# Shaping a minibinder against a DUF488 protein

Our target was a bacterial DUF488 domain-containing protein.

Target sequence: MSAKNYYTVLTIGHSGLELPRFIDRLQRRGIDLVVDVRSYPYSTFAEWFNRDRIENSLRRQGIEYVFMGSQLGALTEDGRFDYIRREKDHAYQTGISRLLEYAQRYHVAVMSSEGDYRLSHRHHLIAQTLLRLSVNVVHITEDDADENATADLFHSVKEEA

Starting binder sequence: MDDDEKVDKVINAIENGFNPEEVGRKYPGAARRALELLEDHAERNPGDDFSIEVMMRILRRLLR

Modelled complex:
Amino acid sequence: MSAKNYYTVLTIGHSGLELPRFIDRLQRRGIDLVVDVRSYPYSTFAEWFNRDRIENSLRRQGIEYVFMGSQLGALTEDGRFDYIRREKDHAYQTGISRLLEYAQRYHVAVMSSEGDYRLSHRHHLIAQTLLRLSVNVVHITEDDADENATADLFHSVKEEA
Amino acid sequence: MDDDEKVDKVINAIENGFNPEEVGRKYPGAARRALELLEDHAERNPGDDFSIEVMMRILRRLLR
Repeated sequence: MSAKNYYTVLTIGHSGLELPRFIDRLQRRGIDLVVDVRSYPYSTFAEWFNRDRIENSLRRQGIEYVFMGSQLGALTEDGRFDYIRREKDHAYQTGISRLLEYAQRYHVAVMSSEGDYRLSHRHHLIAQTLLRLSVNVVHITEDDADENATADLFHSVKEEA
Repeated sequence: MDDDEKVDKVINAIENGFNPEEVGRKYPGAARRALELLEDHAERNPGDDFSIEVMMRILRRLLR
């Protein structure tokens, strides 16, 4: 009997976490690739999460890094905050396909800024897309717990209509 | 709240669409600084990312 491929994508918000704490959360879960989905991959408060710095820090710990904010960021070209429309953008769909290719080879965490996933597109956009594709999604919470992502109410209501 | 934290809050609100107009008006100094940071980034990376251009457009509108 062949083994089934079970792909789980984790998510994390970096917030103002001290870098050793952030890396420890990833290492304890066996994460070996971080996919950065910030449209602007710099933090004025927590500069150790600036794109080049976090990439170098992660690679020193054996964790690969890729920036995908251009594809997986929340904004449409016309400046609308419309996740349903964004989900249909070619760039976004291409980004999701690439993310899933990474998840076949790596234990992936998707990273955005907000510590609370309920305030981030990593939950309301990306996780919702992955759930619709039957991909398991787990949020690493602000208090370092694992929470399974669940579908948003609007997506459930829209599918019924 | 630290001034750098305010800048990050403005950028995050605009990026994620969680009350960007309200947050930008609440912290106008931080909004102005966020715009300057994005303008510097766009100058160093011309034509690279439509999201950055969109964020600058939103901030310019808020700061008028």

Every structure and shift in binding described here was computed, and none was measured.

## The binder's first and fourth helices

The first mutant made two changes to the binder: D2S, where the aspartate had rested against target F45, and I14V, where a helix 1 isoleucine had grazed target L75 and F81. The pair was predicted to strengthen binding and became the reference, the design on which we built and against which we compared. S2 only brushed F45, V14 kept its faint contacts, and binder R57 gained a hydrogen bond to the target's E77 backbone. These contacts did not clearly explain the gain.

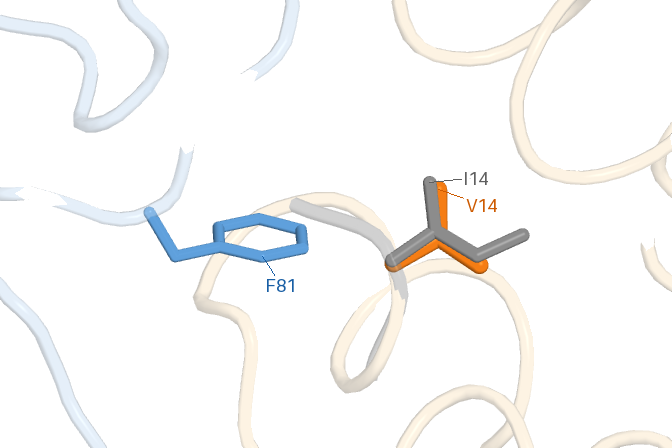
Binder change I14V beside target F81, with the old side chain in gray, the new one in orange and the target in blue. Only one of the repeated predictions is pictured each time, with dashes for its possible hydrogen bonds; only those that persist from model to model count as bonds in the text.

Next came S51Q in helix 4, where the serine had scarcely reached target S39 and L75. The modelled interface improved, and this became the reference. Q51 hydrogen-bonded to target S39 and the backbone of A74 and L75, while nestling against S39, S70, G73 and L75. Binder M55 lost its contact with L75. The longer glutamine probably helped by delivering an amide to polar groups that serine could not reach.

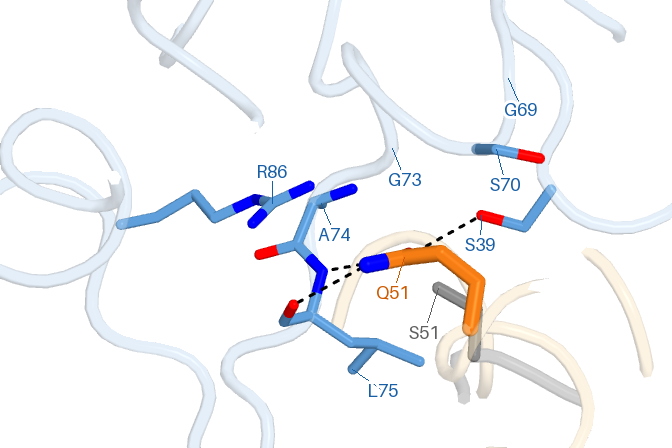
Binder change S51Q among target S39, S70, G73, A74 and L75.

V7I enlarged a helix 1 valine that lay against target T44. Predicted binding was essentially unchanged, so we kept valine. Isoleucine touched the same threonine, its extra carbon apparently finding nothing new.

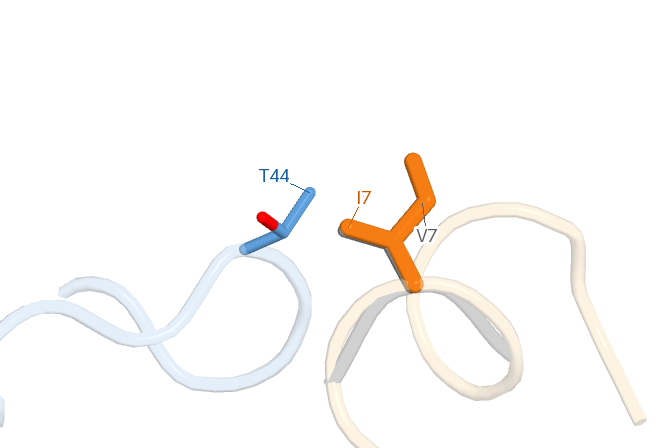
Binder change V7I next to target T44.

## Around target Y40, F81 and Y83

We then combined E15F, P20K and E21T. Binder E15 had touched target R38 and S39 and hydrogen-bonded to the S39 backbone. In helix 2, P20 had leaned on target F81, while E21 had no lasting partner. The calculation strongly disfavored this mutant, and we dropped it. F15 lay against target S39 and Y40 without the hydrogen bond, K20 kept F81 and bonded to the target's E160 backbone, and T21 stayed unengaged. Binder N12 and Q51 also lost hydrogen bonds. A disrupted polar network was a plausible cause, though no single change could be blamed.

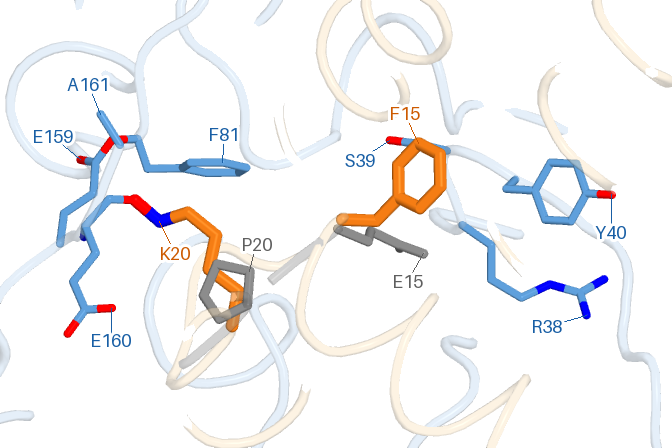
Binder changes E15F and P20K with target R38, S39, Y40, F81 and E160.

N16S shortened an asparagine at the end of helix 1 that touched target S120, hydrogen-bonded to H121, and bonded through its own backbone to Y83. The change was expected to make little difference, and the reference stood. Serine kept only the Y83 bond, suggesting that the asparagine's side-chain contacts were dispensable.

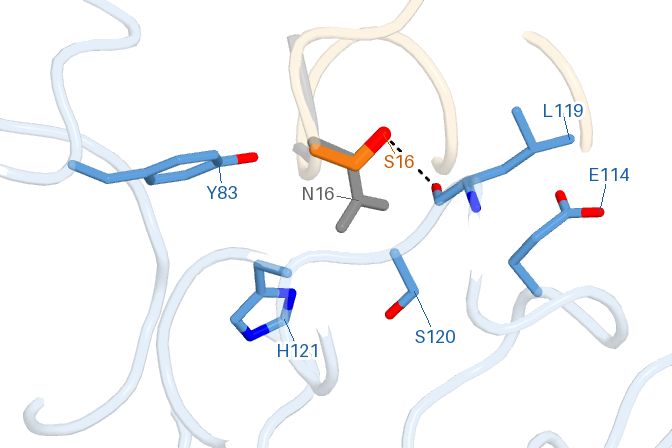
Binder change N16S near target Y83, S120 and H121.

In helix 3, H41Y replaced a histidine resting on target Y40 and Y42. The calculation had no real preference, so histidine stayed. Tyrosine added target P41 to those contacts while binder M55 lost touch with Y40, perhaps an even trade.

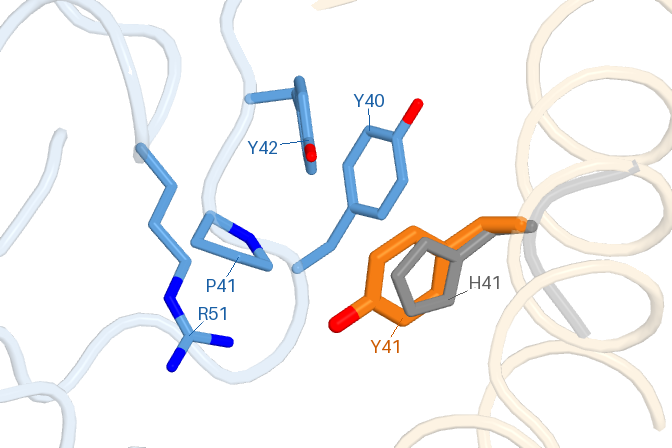
Binder change H41Y beside target Y40, P41 and Y42.

N16S then returned, joined by F18I and F50M. The binder's loop residue F18 had contacted target L119 and H124, and F50 in helix 4 had contacted target T76 and E77. This mutant was favored by the calculation, and all three changes entered the reference. S16 held the Y83 bond, I18 sat against L119 and S120, and M50 retained the old partners. Elsewhere, binder K9 formed a salt bridge with target E114, E15 reached target H121, and M55 moved from target Y40 to L75. Since N16S alone had been neutral, the gain probably involved one or both phenylalanine replacements, perhaps because slimmer side chains let the binder settle differently.

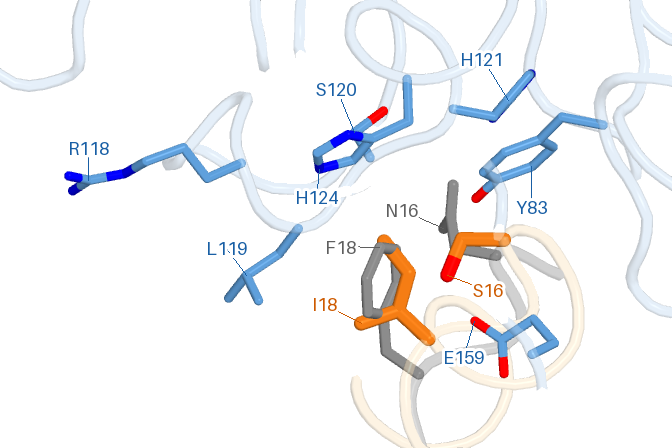
Binder changes N16S and F18I with target Y83, L119, S120, H121 and H124.

## From target T44 and F45 across to L119

The next mutant paired E5F, at a helix 1 glutamate touching target F45, with S16T, at the serine bonded to target Y83. The modelled interface was about as good as before, and neither change was kept. Both new residues preserved those contacts. A backbone bond need not depend on the side chain, which may explain why threonine was tolerated.

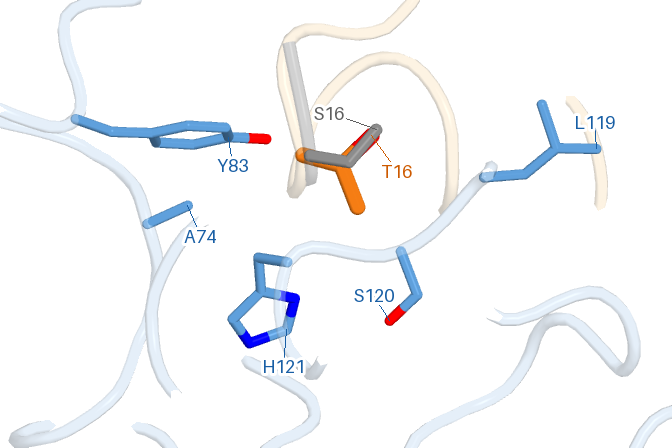
Binder change S16T near target Y83, S120 and H121.

R33T shortened a helix 3 arginine that only skimmed target T44. It was expected neither to help nor to hurt, and was set aside. Threonine had no persistent target contact, but there had apparently been little to lose.

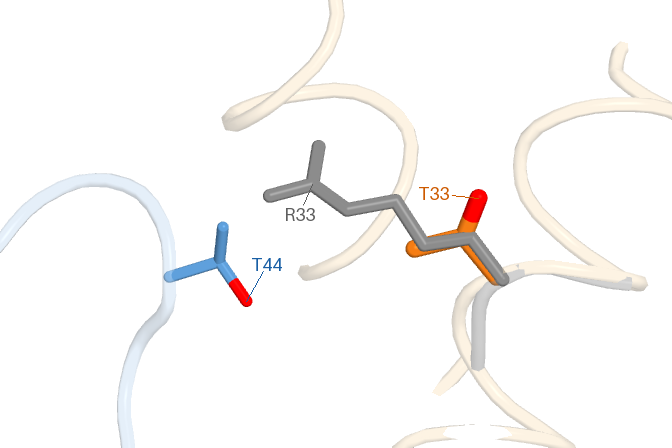
Binder change R33T with target T44.

E5F, facing target F45, appeared again with V14K, at the valine lightly touching target L75 and F81. Binding was predicted to weaken sharply, so the reference stayed. F5 still met F45, and K14 pressed against L75 and F81. Binder E15 gained bonds to target S113, but N12 lost its own, and the K9 salt bridge disappeared. E5F had been tolerated alongside S16T, so suspicion fell on the lysine: a charge is costly to bury among hydrophobic side chains.

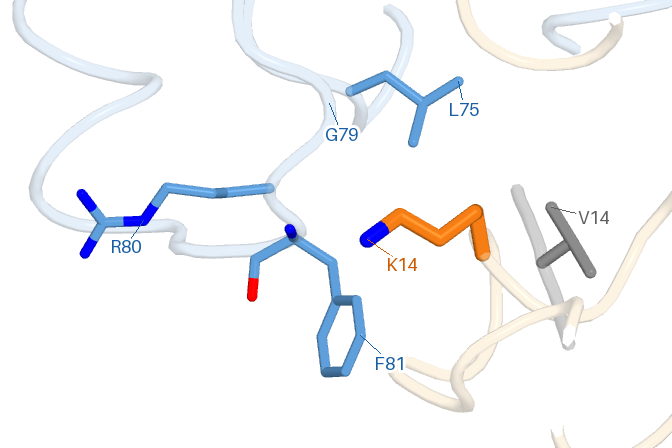
Binder change V14K among target L75, G79, R80 and F81.

I18A and P20M altered the isoleucine lying on target L119 and S120 and the proline lying on target F81. The modelled interface deteriorated, and we kept neither. Both new residues lacked stable target contacts, and binder K9 again lost its salt bridge. Alanine was probably too short, and methionine lacked proline's rigid ring, but their effects could not be separated.

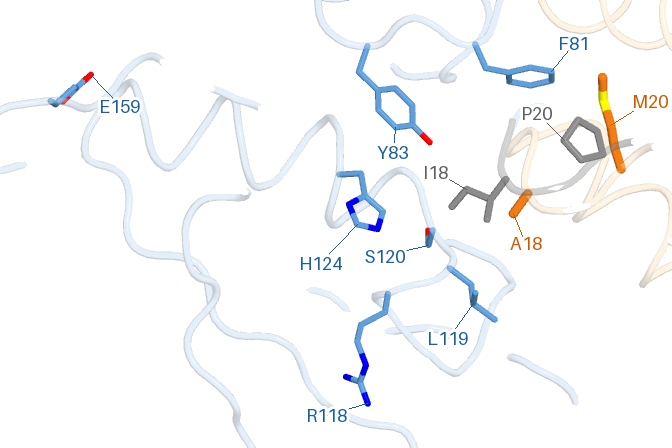
Binder changes I18A and P20M with target F81, L119 and S120.

## The target loops bearing E77 and E114

In helix 4, R57T replaced an arginine that hydrogen-bonded to the target's E77 backbone. Predicted binding held steady, and arginine remained. Threonine made no lasting contact, so that bond seemed to be worth little, perhaps because water could replace it.

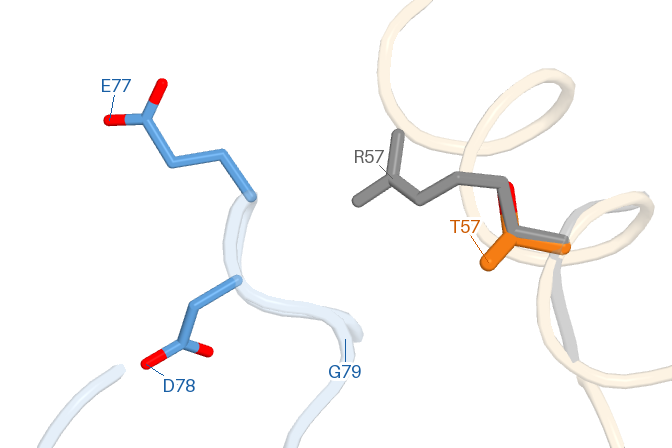
Binder change R57T beside target E77, D78 and G79.

S16I, G17D and R33S came together. Binder S16 had bonded to target Y83, the loop residue G17 had brushed target F81, and R33 had brushed target T44. This combination was expected to hurt badly and was discarded. I16 lost the Y83 bond and lay against target E114, L119 and S120, D17 touched Y83, and S33 had no regular partner. Binder K9 lost its salt bridge, and I18 slipped off L119. Added bulk at 16 or the loss of a flexible glycine may have distorted the turn out of helix 1.

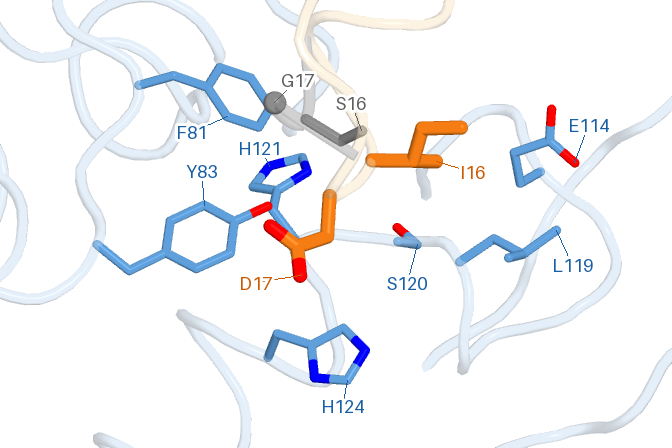
Binder changes S16I and G17D among target F81, Y83, E114, L119 and S120.

## The binder's first and third helices

E5Y changed the glutamate against target F45, and L37D changed a helix 3 leucine just within reach of target Y40 and T44. The calculation was indifferent, and the reference stood. Y5 met F45, and D37 remained at the fringe. An aromatic ring at 5 again brought no evident advantage, and the new charge was probably too peripheral to matter.

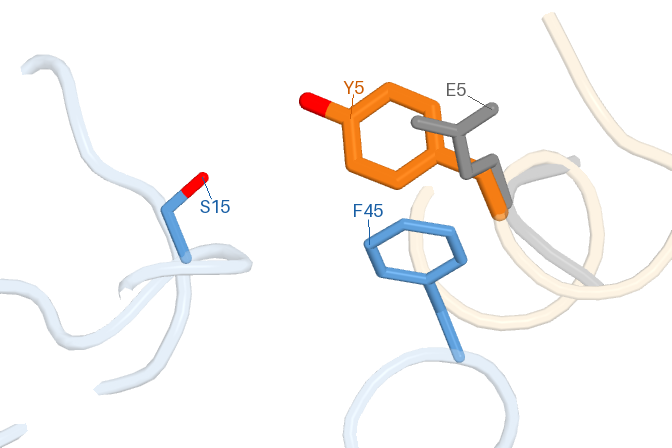
Binder change E5Y with target S15 and F45.

We also tried N12Q with L38I. Binder N12 had hydrogen-bonded to target S113 and touched E114, while L38 had rested on target Y40. Predicted binding was much the same, and neither change was adopted. Both replacements kept their partners, as might be expected of such similar side chains. The binder's K9 salt bridge vanished here too, so its loss alone was unlikely to explain the earlier setbacks.

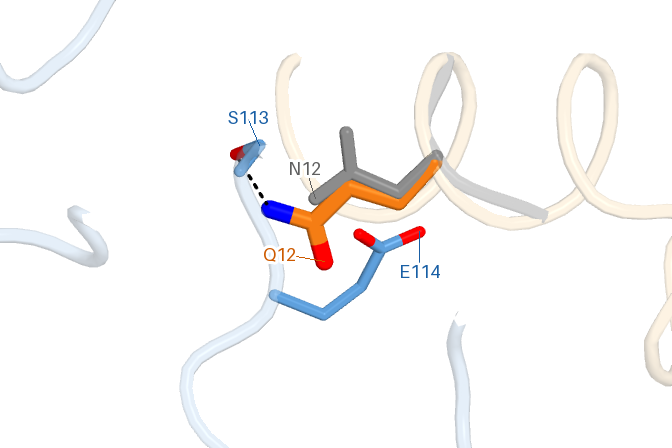
Binder change N12Q beside target S113 and E114.

D4L replaced an aspartate lying against target T44 and F45, while L37V shortened the leucine near target Y40 and T44. The modelled interface neither improved nor deteriorated appreciably, so the reference was retained. L4 kept its partners and added a backbone hydrogen bond to T44, and V37 sat more snugly on Y40 and T44. Why these added contacts brought no gain was unclear.

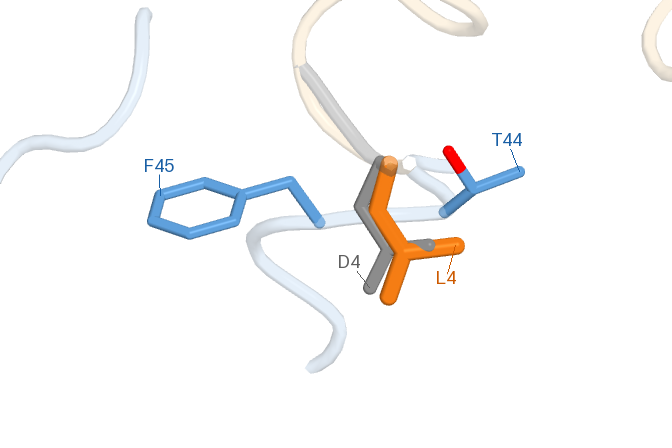
Binder change D4L next to target T44 and F45.

R33K kept the positive charge of the arginine that grazed target T44. It was neutral in the calculation and was not carried forward. Lysine found no consistent partner, again suggesting a position outside the working interface.

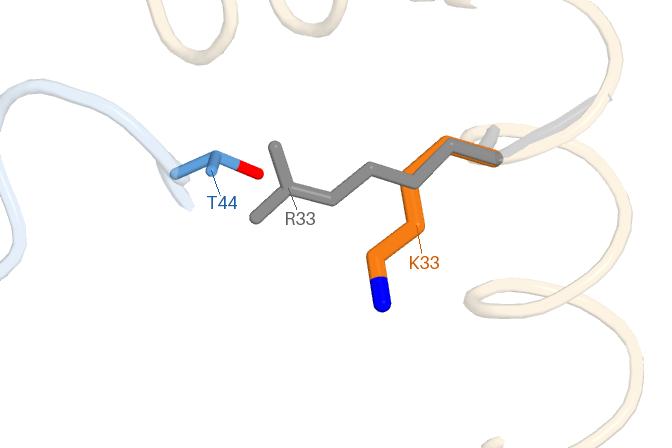
Binder change R33K with target T44.

## The interface as a whole

The best design carried D2S, I14V, N16S, F18I, F50M and S51Q, and was predicted to bind far more strongly than the starting binder.

Final sequence: MSDDEKVDKVINAVESGINPEEVGRKYPGAARRALELLEDHAERNPGDDMQIEVMMRILRRLLR

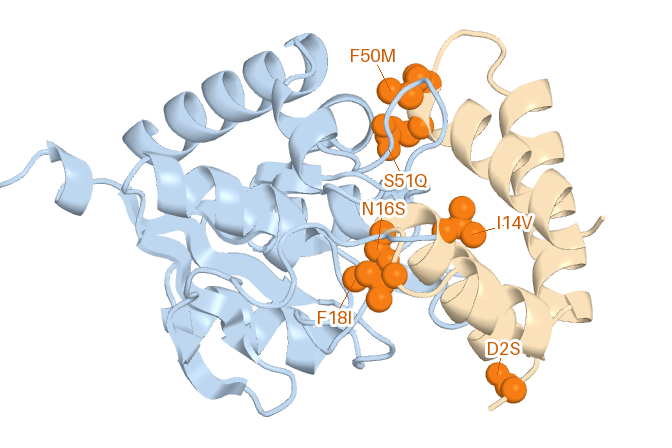
The whole final complex, with the target in pale blue, the binder in pale orange and side chains that differ from the start as orange spheres.

So what did this target want? The predictions most clearly favored glutamine at binder position 51, long and polar enough to bond with target S39 and the backbone of A74 and L75. The favored design also had polar anchors along helix 1: D8 at target S43 and T44, N12 at S113, and E15 at S39. Hydrophobic binder residues I11, L38 and I52 covered target Y40, while V54, M55 and I58 covered target L75, though most of these were never varied.

Around the end of helix 1, the predictions favored a design with valine at 14, a small polar residue at 16, glycine at 17, isoleucine at 18 against target L119, and proline at 20 against target F81. Methionine at 50 accompanied them, facing target T76 and E77. Binder positions 4, 5, 7, 33, 37, 41 and 57 accepted alternatives without predicted benefit.

The disfavored mutants all carried several changes, so their warnings were tentative: avoid a charge at 14, an aromatic ring in place of E15, bulk at 16 and 17, and replacements that give up the contacts at 18 and 20.